Fitting a nanobody to bacterial ribosomal protein bS20

The nanobody covers a largely helical surface in the C-terminal half of bS20, a protein of the bacterial small ribosomal subunit. Charged, polar and hydrophobic side chains lie close together there.

Target sequence: MANKPVKKNLSALKRMRQSEKRHERNQAVKSAVKTMTKKFNEVLRGGNEEEIQKVYRDIIKLLDKASSKNILHRNNSSRRISTISRKLHKYLSGKAA

Starting nanobody: QVQLVESGGGLVQAGGSLRLSCAASGFTSNDREVGWYRQAPGKEREFVAAIDERRGSTYYADSVKGRFTISRDNAKNTVYLQMNSLKPEDTAVYYCAVIDLSSPGSSKLYVYWGQGTQVTVSS

The two are predicted to dock like this:
Amino acid sequence: MANKPVKKNLSALKRMRQSEKRHERNQAVKSAVKTMTKKFNEVLRGGNEEEIQKVYRDIIKLLDKASSKNILHRNNSSRRISTISRKLHKYLSGKAA
Amino acid sequence: QVQLVESGGGLVQAGGSLRLSCAASGFTSNDREVGWYRQAPGKEREFVAAIDERRGSTYYADSVKGRFTISRDNAKNTVYLQMNSLKPEDTAVYYCAVIDLSSPGSSKLYVYWGQGTQVTVSS
Repeated sequence: MANKPVKKNLSALKRMRQSEKRHERNQAVKSAVKTMTKKFNEVLRGGNEEEIQKVYRDIIKLLDKASSKNILHRNNSSRRISTISRKLHKYLSGKAA
Repeated sequence: QVQLVESGGGLVQAGGSLRLSCAASGFTSNDREVGWYRQAPGKEREFVAAIDERRGSTYYADSVKGRFTISRDNAKNTVYLQMNSLKPEDTAVYYCAVIDLSSPGSSKLYVYWGQGTQVTVSS
């Protein structure tokens, strides 16, 4: 009962390592998007304006980066940006005298 | 120095139309959102519409969807709010606001407000 022997040339092993490294980076970005979206919703409830502003700017930059590197589809990134922008505009509605 | 100038307000009959303009100057990039807000007497200011100038996305409050259209003139650095099918409930002071997203090295979100333009819709 012969199993396929694991004999790979160096080029095939290199391509495998690079593919795994790229996958890890993409997953880290997707996780960061998820985490920062949760943080944005939390800081909106807490009302700390400086933190709201910082997280909003950071998540916009992260979503733009994810789109430009094809980690998220452009439409997905645009939809996520639209969602957080509407929440920020709602926050700004209640602030002025 | 940033300056915002609103124009286009006035008195109009219900069912009529007005177009508001927000001319913005002093910004260094198009990484910004331009929005319209309104405040009726005795009420909190409410969001009306916004456009993300870099990404082209538009956003509307439910109360104005289908009646109001926000747009941008690329050549004139001006944002318009076309208001159709106006109702007495649309009577308010309308404010232009710019949210500057282009402030590198700063964690602060800068929001600039105009002086407002009165819109009065008579029945």

All structures and outcomes here are computed, not measured, and come from assessing predicted interfaces. Numbering runs sequentially along each chain, without an antibody scheme. Each mutant is built on and compared with the baseline, the best design so far.

In the binder's CDR2, Arg55 forms a salt bridge with target Asp64 and rests against Ile81, while Ser57 has no steady partner. Is R55P/S57Y predicted to bind better, worse or equally well? Worse. The mutant cannot be placed reliably on the target. Proline removes the charge and restricts the backbone, though the bulky tyrosine could also contribute.

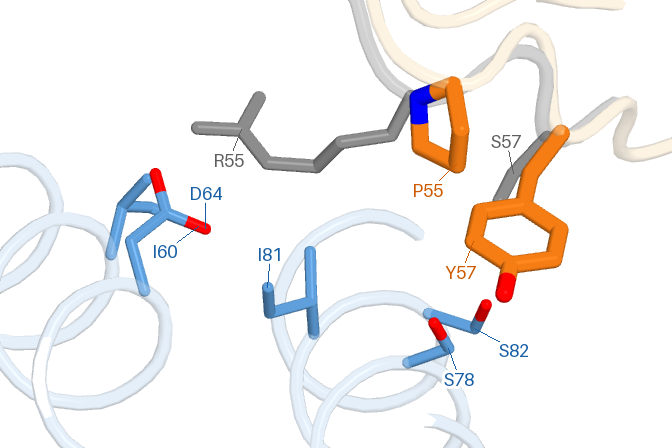
R55P/S57Y is laid onto the earlier pose near target Asp64 and Ile81, with old side chains gray, new ones orange and target residues blue. The close-ups each come from a single predicted structure, whose polar contacts are dashed; the discussion ignores those that don't recur across predictions.

Binder Glu33 in CDR1 hydrogen-bonds to target Tyr56, Ser85 and His89, and the backbone of CDR3's Ser103 bonds to target Arg57. Is predicted binding preserved, improved or reduced by E33Q/S103K? Improved, and this becomes the baseline. Both positions keep their bonds, so the contacts do not explain the gain. A neutral amide may be easier to bury than a carboxylate.

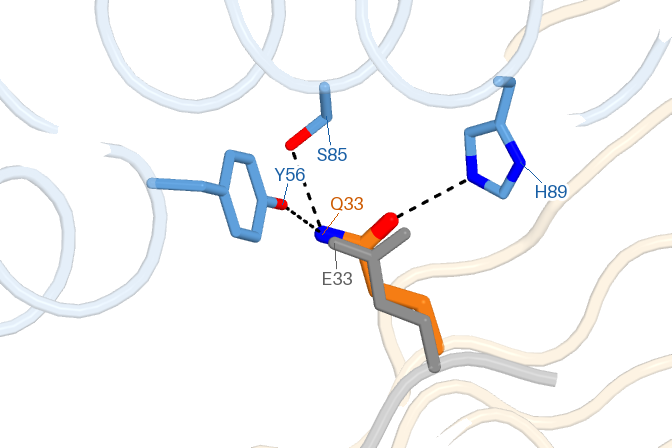
E33Q is shown with target Tyr56, Ser85 and His89.

Binder Gln33 holds those same three partners, and Ile99 in CDR3 lies against target Leu92. Does Q33L/I99Y weaken modelled binding? No, it looks about the same, and the baseline stays. Leucine packs against target Tyr56 and His89, while tyrosine reaches Gln53, Leu88 and Leu92. Added packing may offset the lost hydrogen bonds.

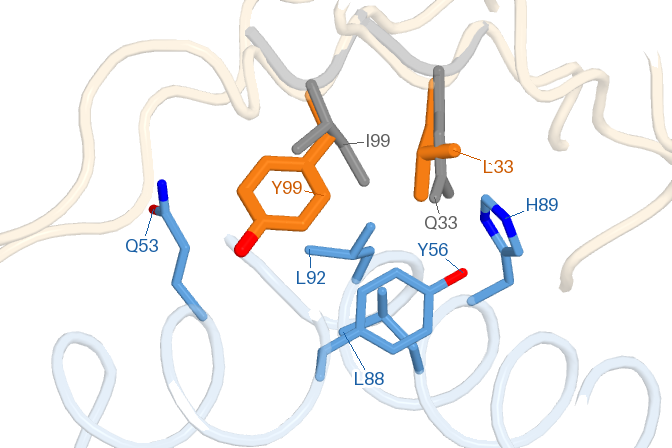
Q33L/I99Y is shown near target Tyr56, His89 and Leu92, with the old binder laid onto the new pose.

In CDR3, Leu101 touches target Tyr56, while Leu109 meets target Gln53, Tyr56 and Leu88, with a backbone bond to Gln53. Does L101Y/L109I damage the interface? No, it is predicted to benefit binding, and both substitutions are kept. Tyr101 packs against target Ile60 and bonds through its backbone to Arg57 and Lys61. Ile109 adds target Arg57 and pairs backbone to backbone with Gln53. Binder Asp31 gains a salt bridge to target Lys61, and binder Lys108 a hydrogen bond to Gln53, suggesting a better seated loop.

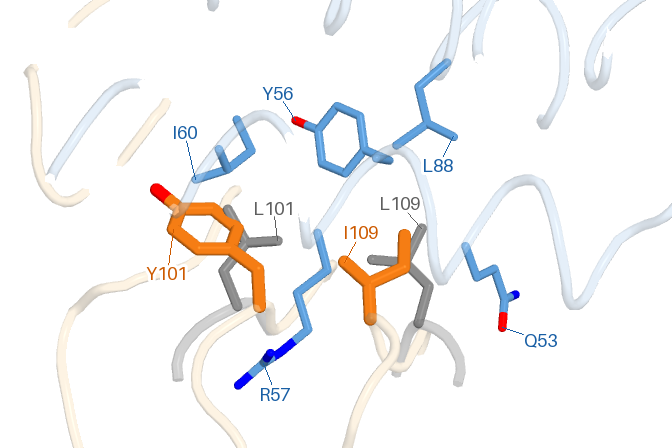
L101Y/L109I is shown with target Gln53, Tyr56, Arg57, Ile60 and Leu88.

CDR3's Gly105 has no steady contact, whereas Ile109 lies against target Gln53, Tyr56, Arg57 and Leu88. Is G105S/I109L an upgrade? No, a predicted downgrade. Serine only grazes the target, and leucine holds none of isoleucine's contacts. Isoleucine's branching near the backbone may help shape this loop, as may glycine's flexibility.

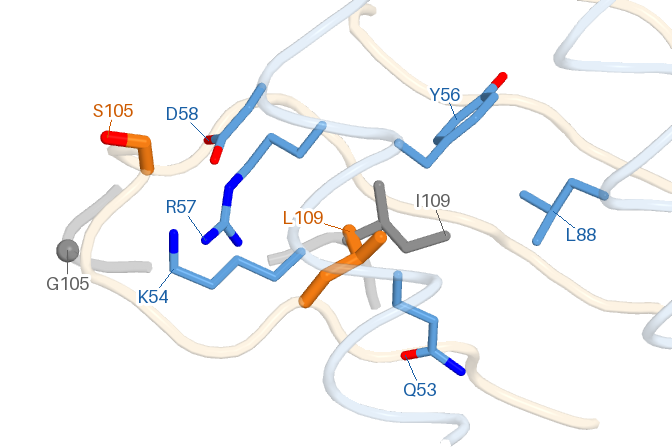
G105S/I109L is shown with target Gln53, Lys54, Arg57 and Asp58.

The backbone of CDR3's Ser106 bonds to target Arg57, and that of Ile109 to target Gln53. Should S106R/I109L give a better, worse or equivalent binder? A worse one, by prediction. Arginine finds no steady partner, and leucine only brushes Gln53. The repeated loss of packing casts suspicion on I109L without isolating it.

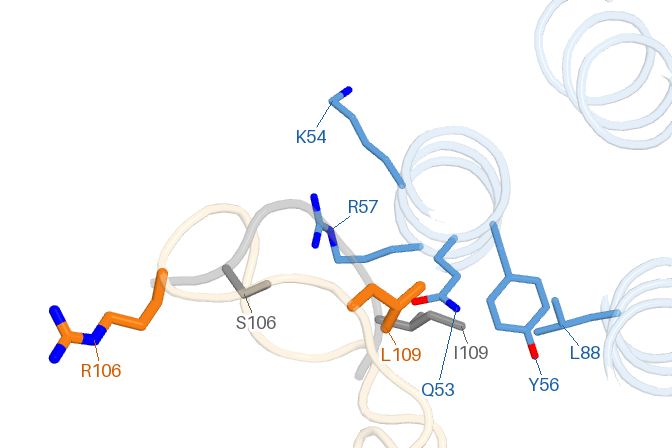
S106R/I109L is shown with target Gln53, Tyr56 and Arg57.

In CDR2, Asp52 just grazes target Ile81, and Arg54 forms a salt bridge with target Asp64. Does D52T/R54A preserve, improve or reduce computed binding? It greatly reduces it. No dependable pose emerges. Losing the salt bridge may matter, and the aspartate may support the loop's shape.

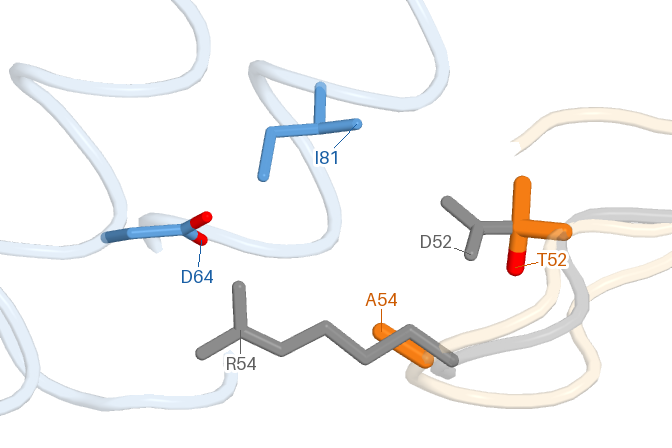
D52T/R54A is laid onto the earlier pose beside target Asp64 and Ile81.

CDR2's Tyr59 covers target Ser82, Ser85 and Arg86, while binder Tyr101 engages target Arg57, Ile60 and Lys61. Does Y59T/Y101P weaken predicted binding? Yes, severely. Threonine keeps the same neighbors, but proline touches only target Tyr56, and the pose shifts. Proline's rigid ring and missing amide hydrogen may explain the lost backbone bonds.

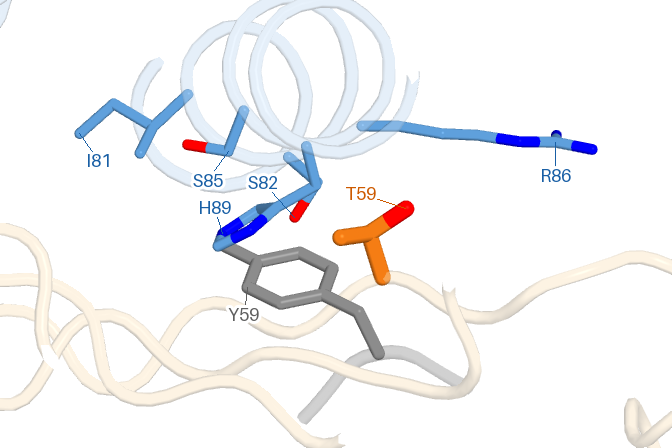
Y59T is shown with target Ser82, Ser85 and Arg86.

Binder Asp52 skims target Ile81, and CDR3's Ser107 skims target Lys54, Arg57 and Asp58. Would D52V/S107Y harm the interface? Yes, binding is expected to suffer greatly. The mutant has no reliable placement. Such light contacts cannot explain the loss, which may instead reflect altered loop shapes.

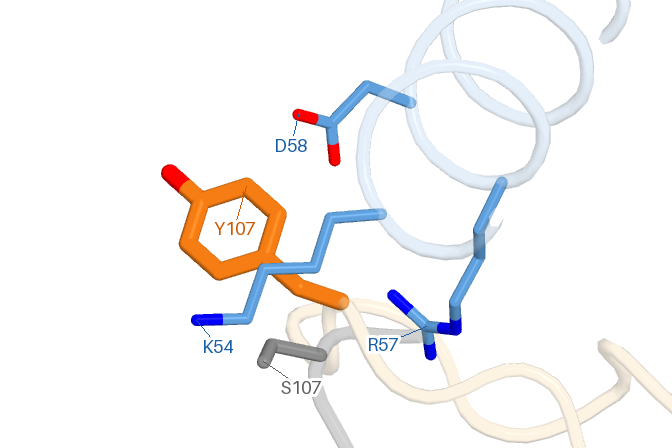
S107Y is laid onto the earlier pose near target Lys54, Arg57 and Asp58.

Binder Arg55 pairs with target Asp64 and touches Ile81, while binder Tyr101 leans on target Ile60. Is R55K/Y101A a step up? No, a predicted step down. Lysine keeps the salt bridge and alanine a backbone bond to target Arg57, but both isoleucine contacts and the bond to Lys61 disappear. Preserving the charge is apparently not enough when packing is lost.

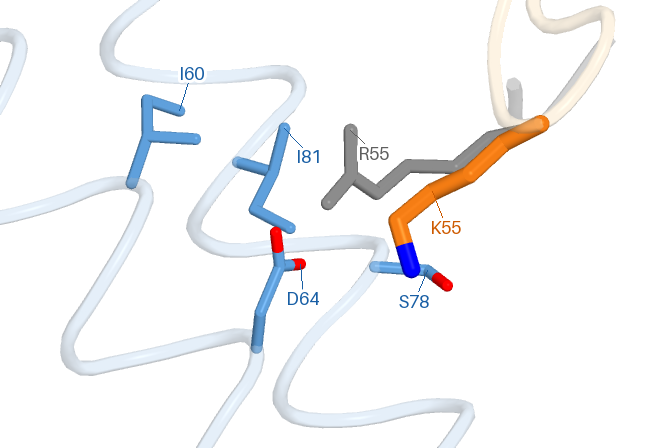
R55K is shown with target Ile60, Asp64 and Ile81.

Binder Asp52 and Ser107 make only glancing contacts, including target Ile81 and Lys54 respectively. Is D52L/S107D better, worse or equivalent in modelled binding? Far worse. Leucine reaches target Ile60 and aspartate forms a salt bridge with Lys54, but packing against target Arg86, Ser93 and Ala96 is lost elsewhere. The local gains may come at the expense of overall fit.

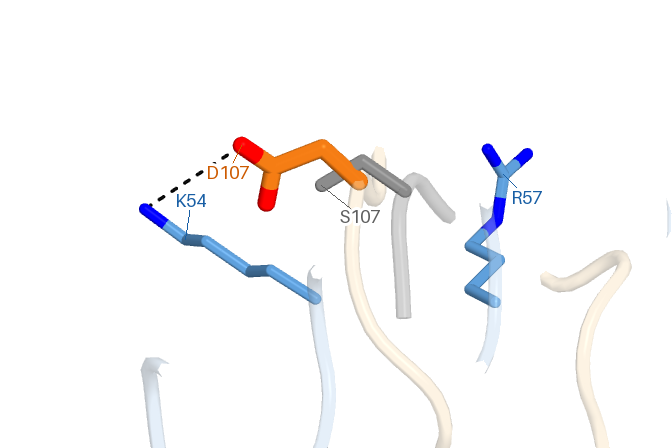
S107D is shown with target Lys54 and Arg57.

In CDR3, Ser106 bonds to target Arg57, while Lys108 bonds to target Gln53 and touches Lys54. Is predicted binding preserved, improved or reduced after S106Q/K108E? Reduced. Glutamine retains the backbone bond. Glutamate gains one to Arg57 but loses the bond to Gln53 and sits near target Glu50, where like charges probably repel.

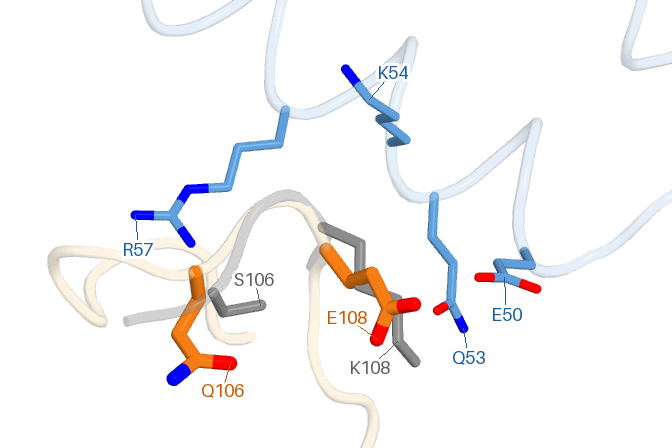
S106Q/K108E is shown with target Glu50, Gln53, Lys54 and Arg57.

Binder Ile99 sits against target Leu88 and Leu92, and binder Lys108 against target Gln53 and Lys54. Does I99L/K108N weaken computed binding? Yes, by a wide margin. Leucine keeps both partners and adds target His89, but asparagine hardly reaches the surface. Its shorter side chain is a plausible cause, though the two effects are not separated.

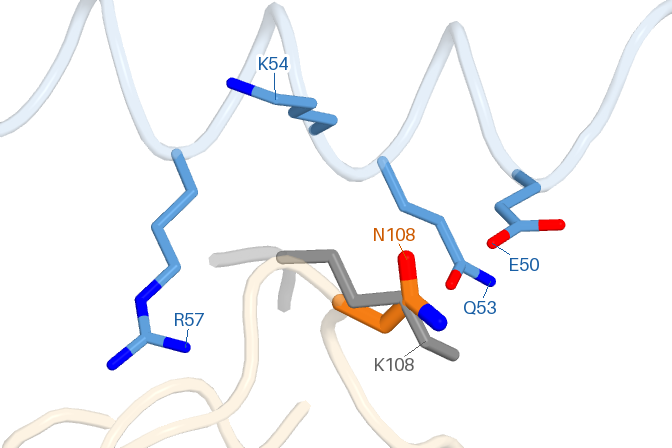
K108N is shown with target Glu50, Gln53, Lys54 and Arg57.

Binder Ile99 and Tyr101 together span target Leu88, Leu92 and Ile60. Does I99P/Y101G damage the interface? Yes, predicted binding suffers badly. No trustworthy pose is found. Proline and glycine remove hydrophobic bulk and alter backbone freedom, probably disrupting CDR3.

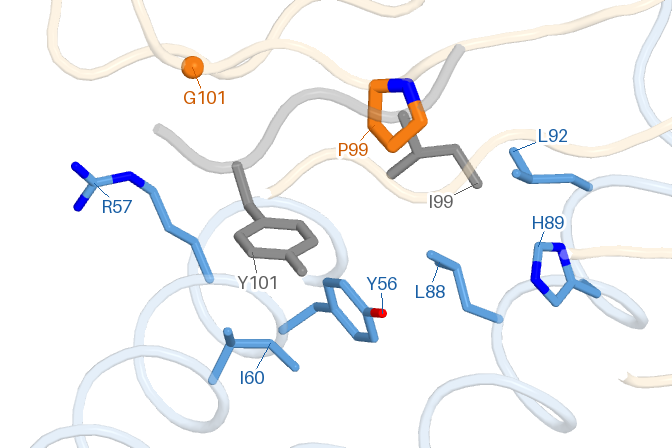
I99P/Y101G is laid onto the earlier pose near target Ile60, Leu88 and Leu92.

Binder Gln33 bonds to target Tyr56, Ser85 and His89, while binder Ile109 nestles between target Gln53, Tyr56, Arg57 and Leu88. Is Q33E/I109L an upgrade? No, a large predicted downgrade. Glutamate keeps all three bonds, while leucine again loses nearly all contact. The drop exceeds those of the other I109L mutants, consistent with an added cost for charge at position 33.

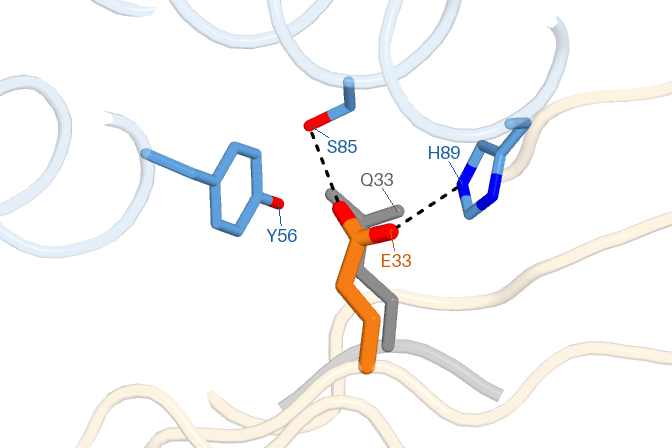
Q33E is shown with target Tyr56, Ser85 and His89.

In CDR2, Ala50 rests on target His89, and Asp52 lightly meets target Ile81. Is A50D/D52G predicted to be a better, worse or equivalent binder? Much worse. The new aspartate bonds to target Ser82, glycine has no steady contact, and the pose shifts, breaking the bonds from binder Gln33 to target Tyr56 and Ser85. A charge in alanine's small space, or a looser loop, could be responsible.

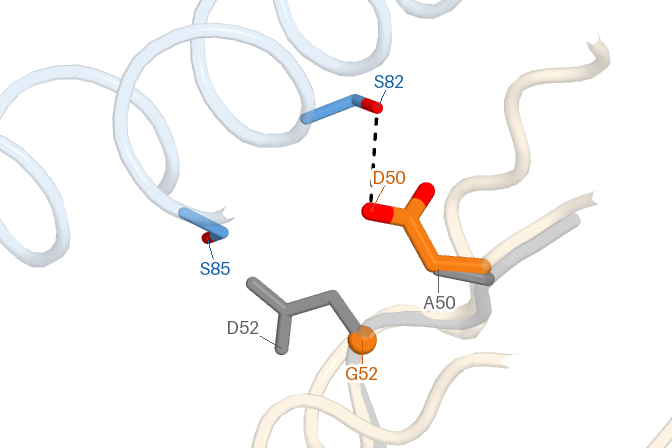
A50D/D52G is shown near target Ser82 and Ser85, with the old binder laid onto the new pose.

Binder Tyr101 touches target Ile60 and makes backbone bonds to Arg57 and Lys61, while CDR3's Tyr110 has no steady partner. Does Y101F/Y110N weaken predicted binding? No, it strengthens it, and both substitutions are kept. In a shifted pose, Phe101 packs against target Tyr56 and Leu88 and retains the bond to Arg57. Without a hydroxyl, the ring may suit this hydrophobic patch better. Binder Asn110 makes no steady contact but could act through loop shape.

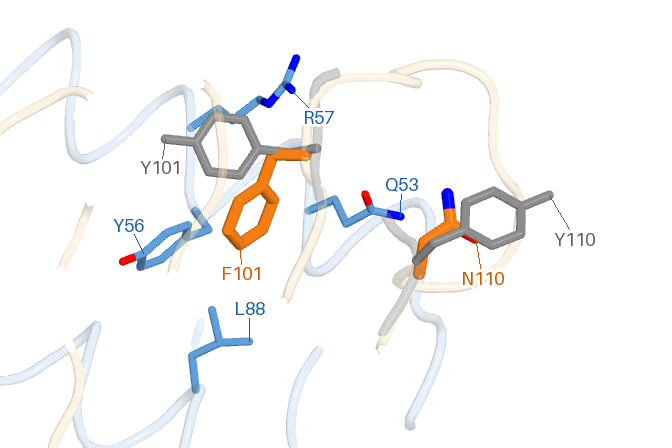
Y101F/Y110N is shown near target Tyr56, Arg57 and Leu88, with the old binder laid onto the new pose.

The best design overall carries E33Q/L101F/S103K/L109I/Y110N. It has a confidently modelled interface and is predicted to bind far better than the start.

Final nanobody: QVQLVESGGGLVQAGGSLRLSCAASGFTSNDRQVGWYRQAPGKEREFVAAIDERRGSTYYADSVKGRFTISRDNAKNTVYLQMNSLKPEDTAVYYCAVIDFSKPGSSKINVYWGQGTQVTVSS

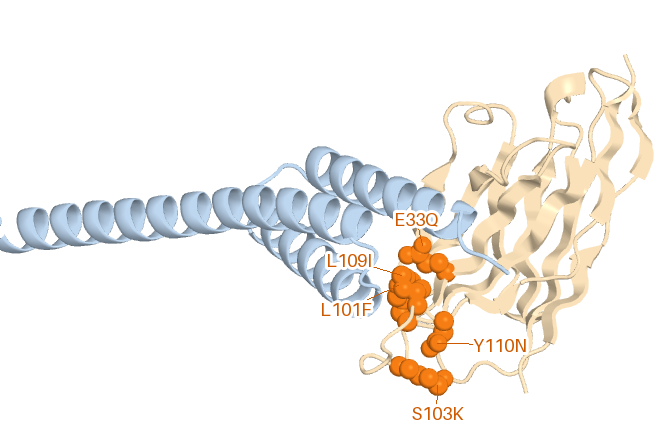
The final complex shows the target in pale blue, the binder in pale orange and side chains that differ from the start as orange spheres.

Because the substitutions come in pairs, preferences at single positions remain inferences. The predictions favor a hydrophobic CDR3 face: Phe101 against target Tyr56 and Leu88, a bulky residue at 99 against target Leu92, and isoleucine over leucine at 109, which ends up against target Glu49, Ile52, Gln53 and Leu92. Around target His89, they favor a neutral residue at binder position 33, alongside the retained Tyr37, Phe47 and small Ala50.

They also favor keeping binder Arg55 opposite target Asp64, Tyr59 over target Ser82 and Ser85, and Lys108 beside target Gln53. They argue against proline or glycine at the loop contacts tested, negative charge near target Glu50, and replacing binder Asp52: it scarcely meets the target, yet every mutant without it is predicted to bind far worse.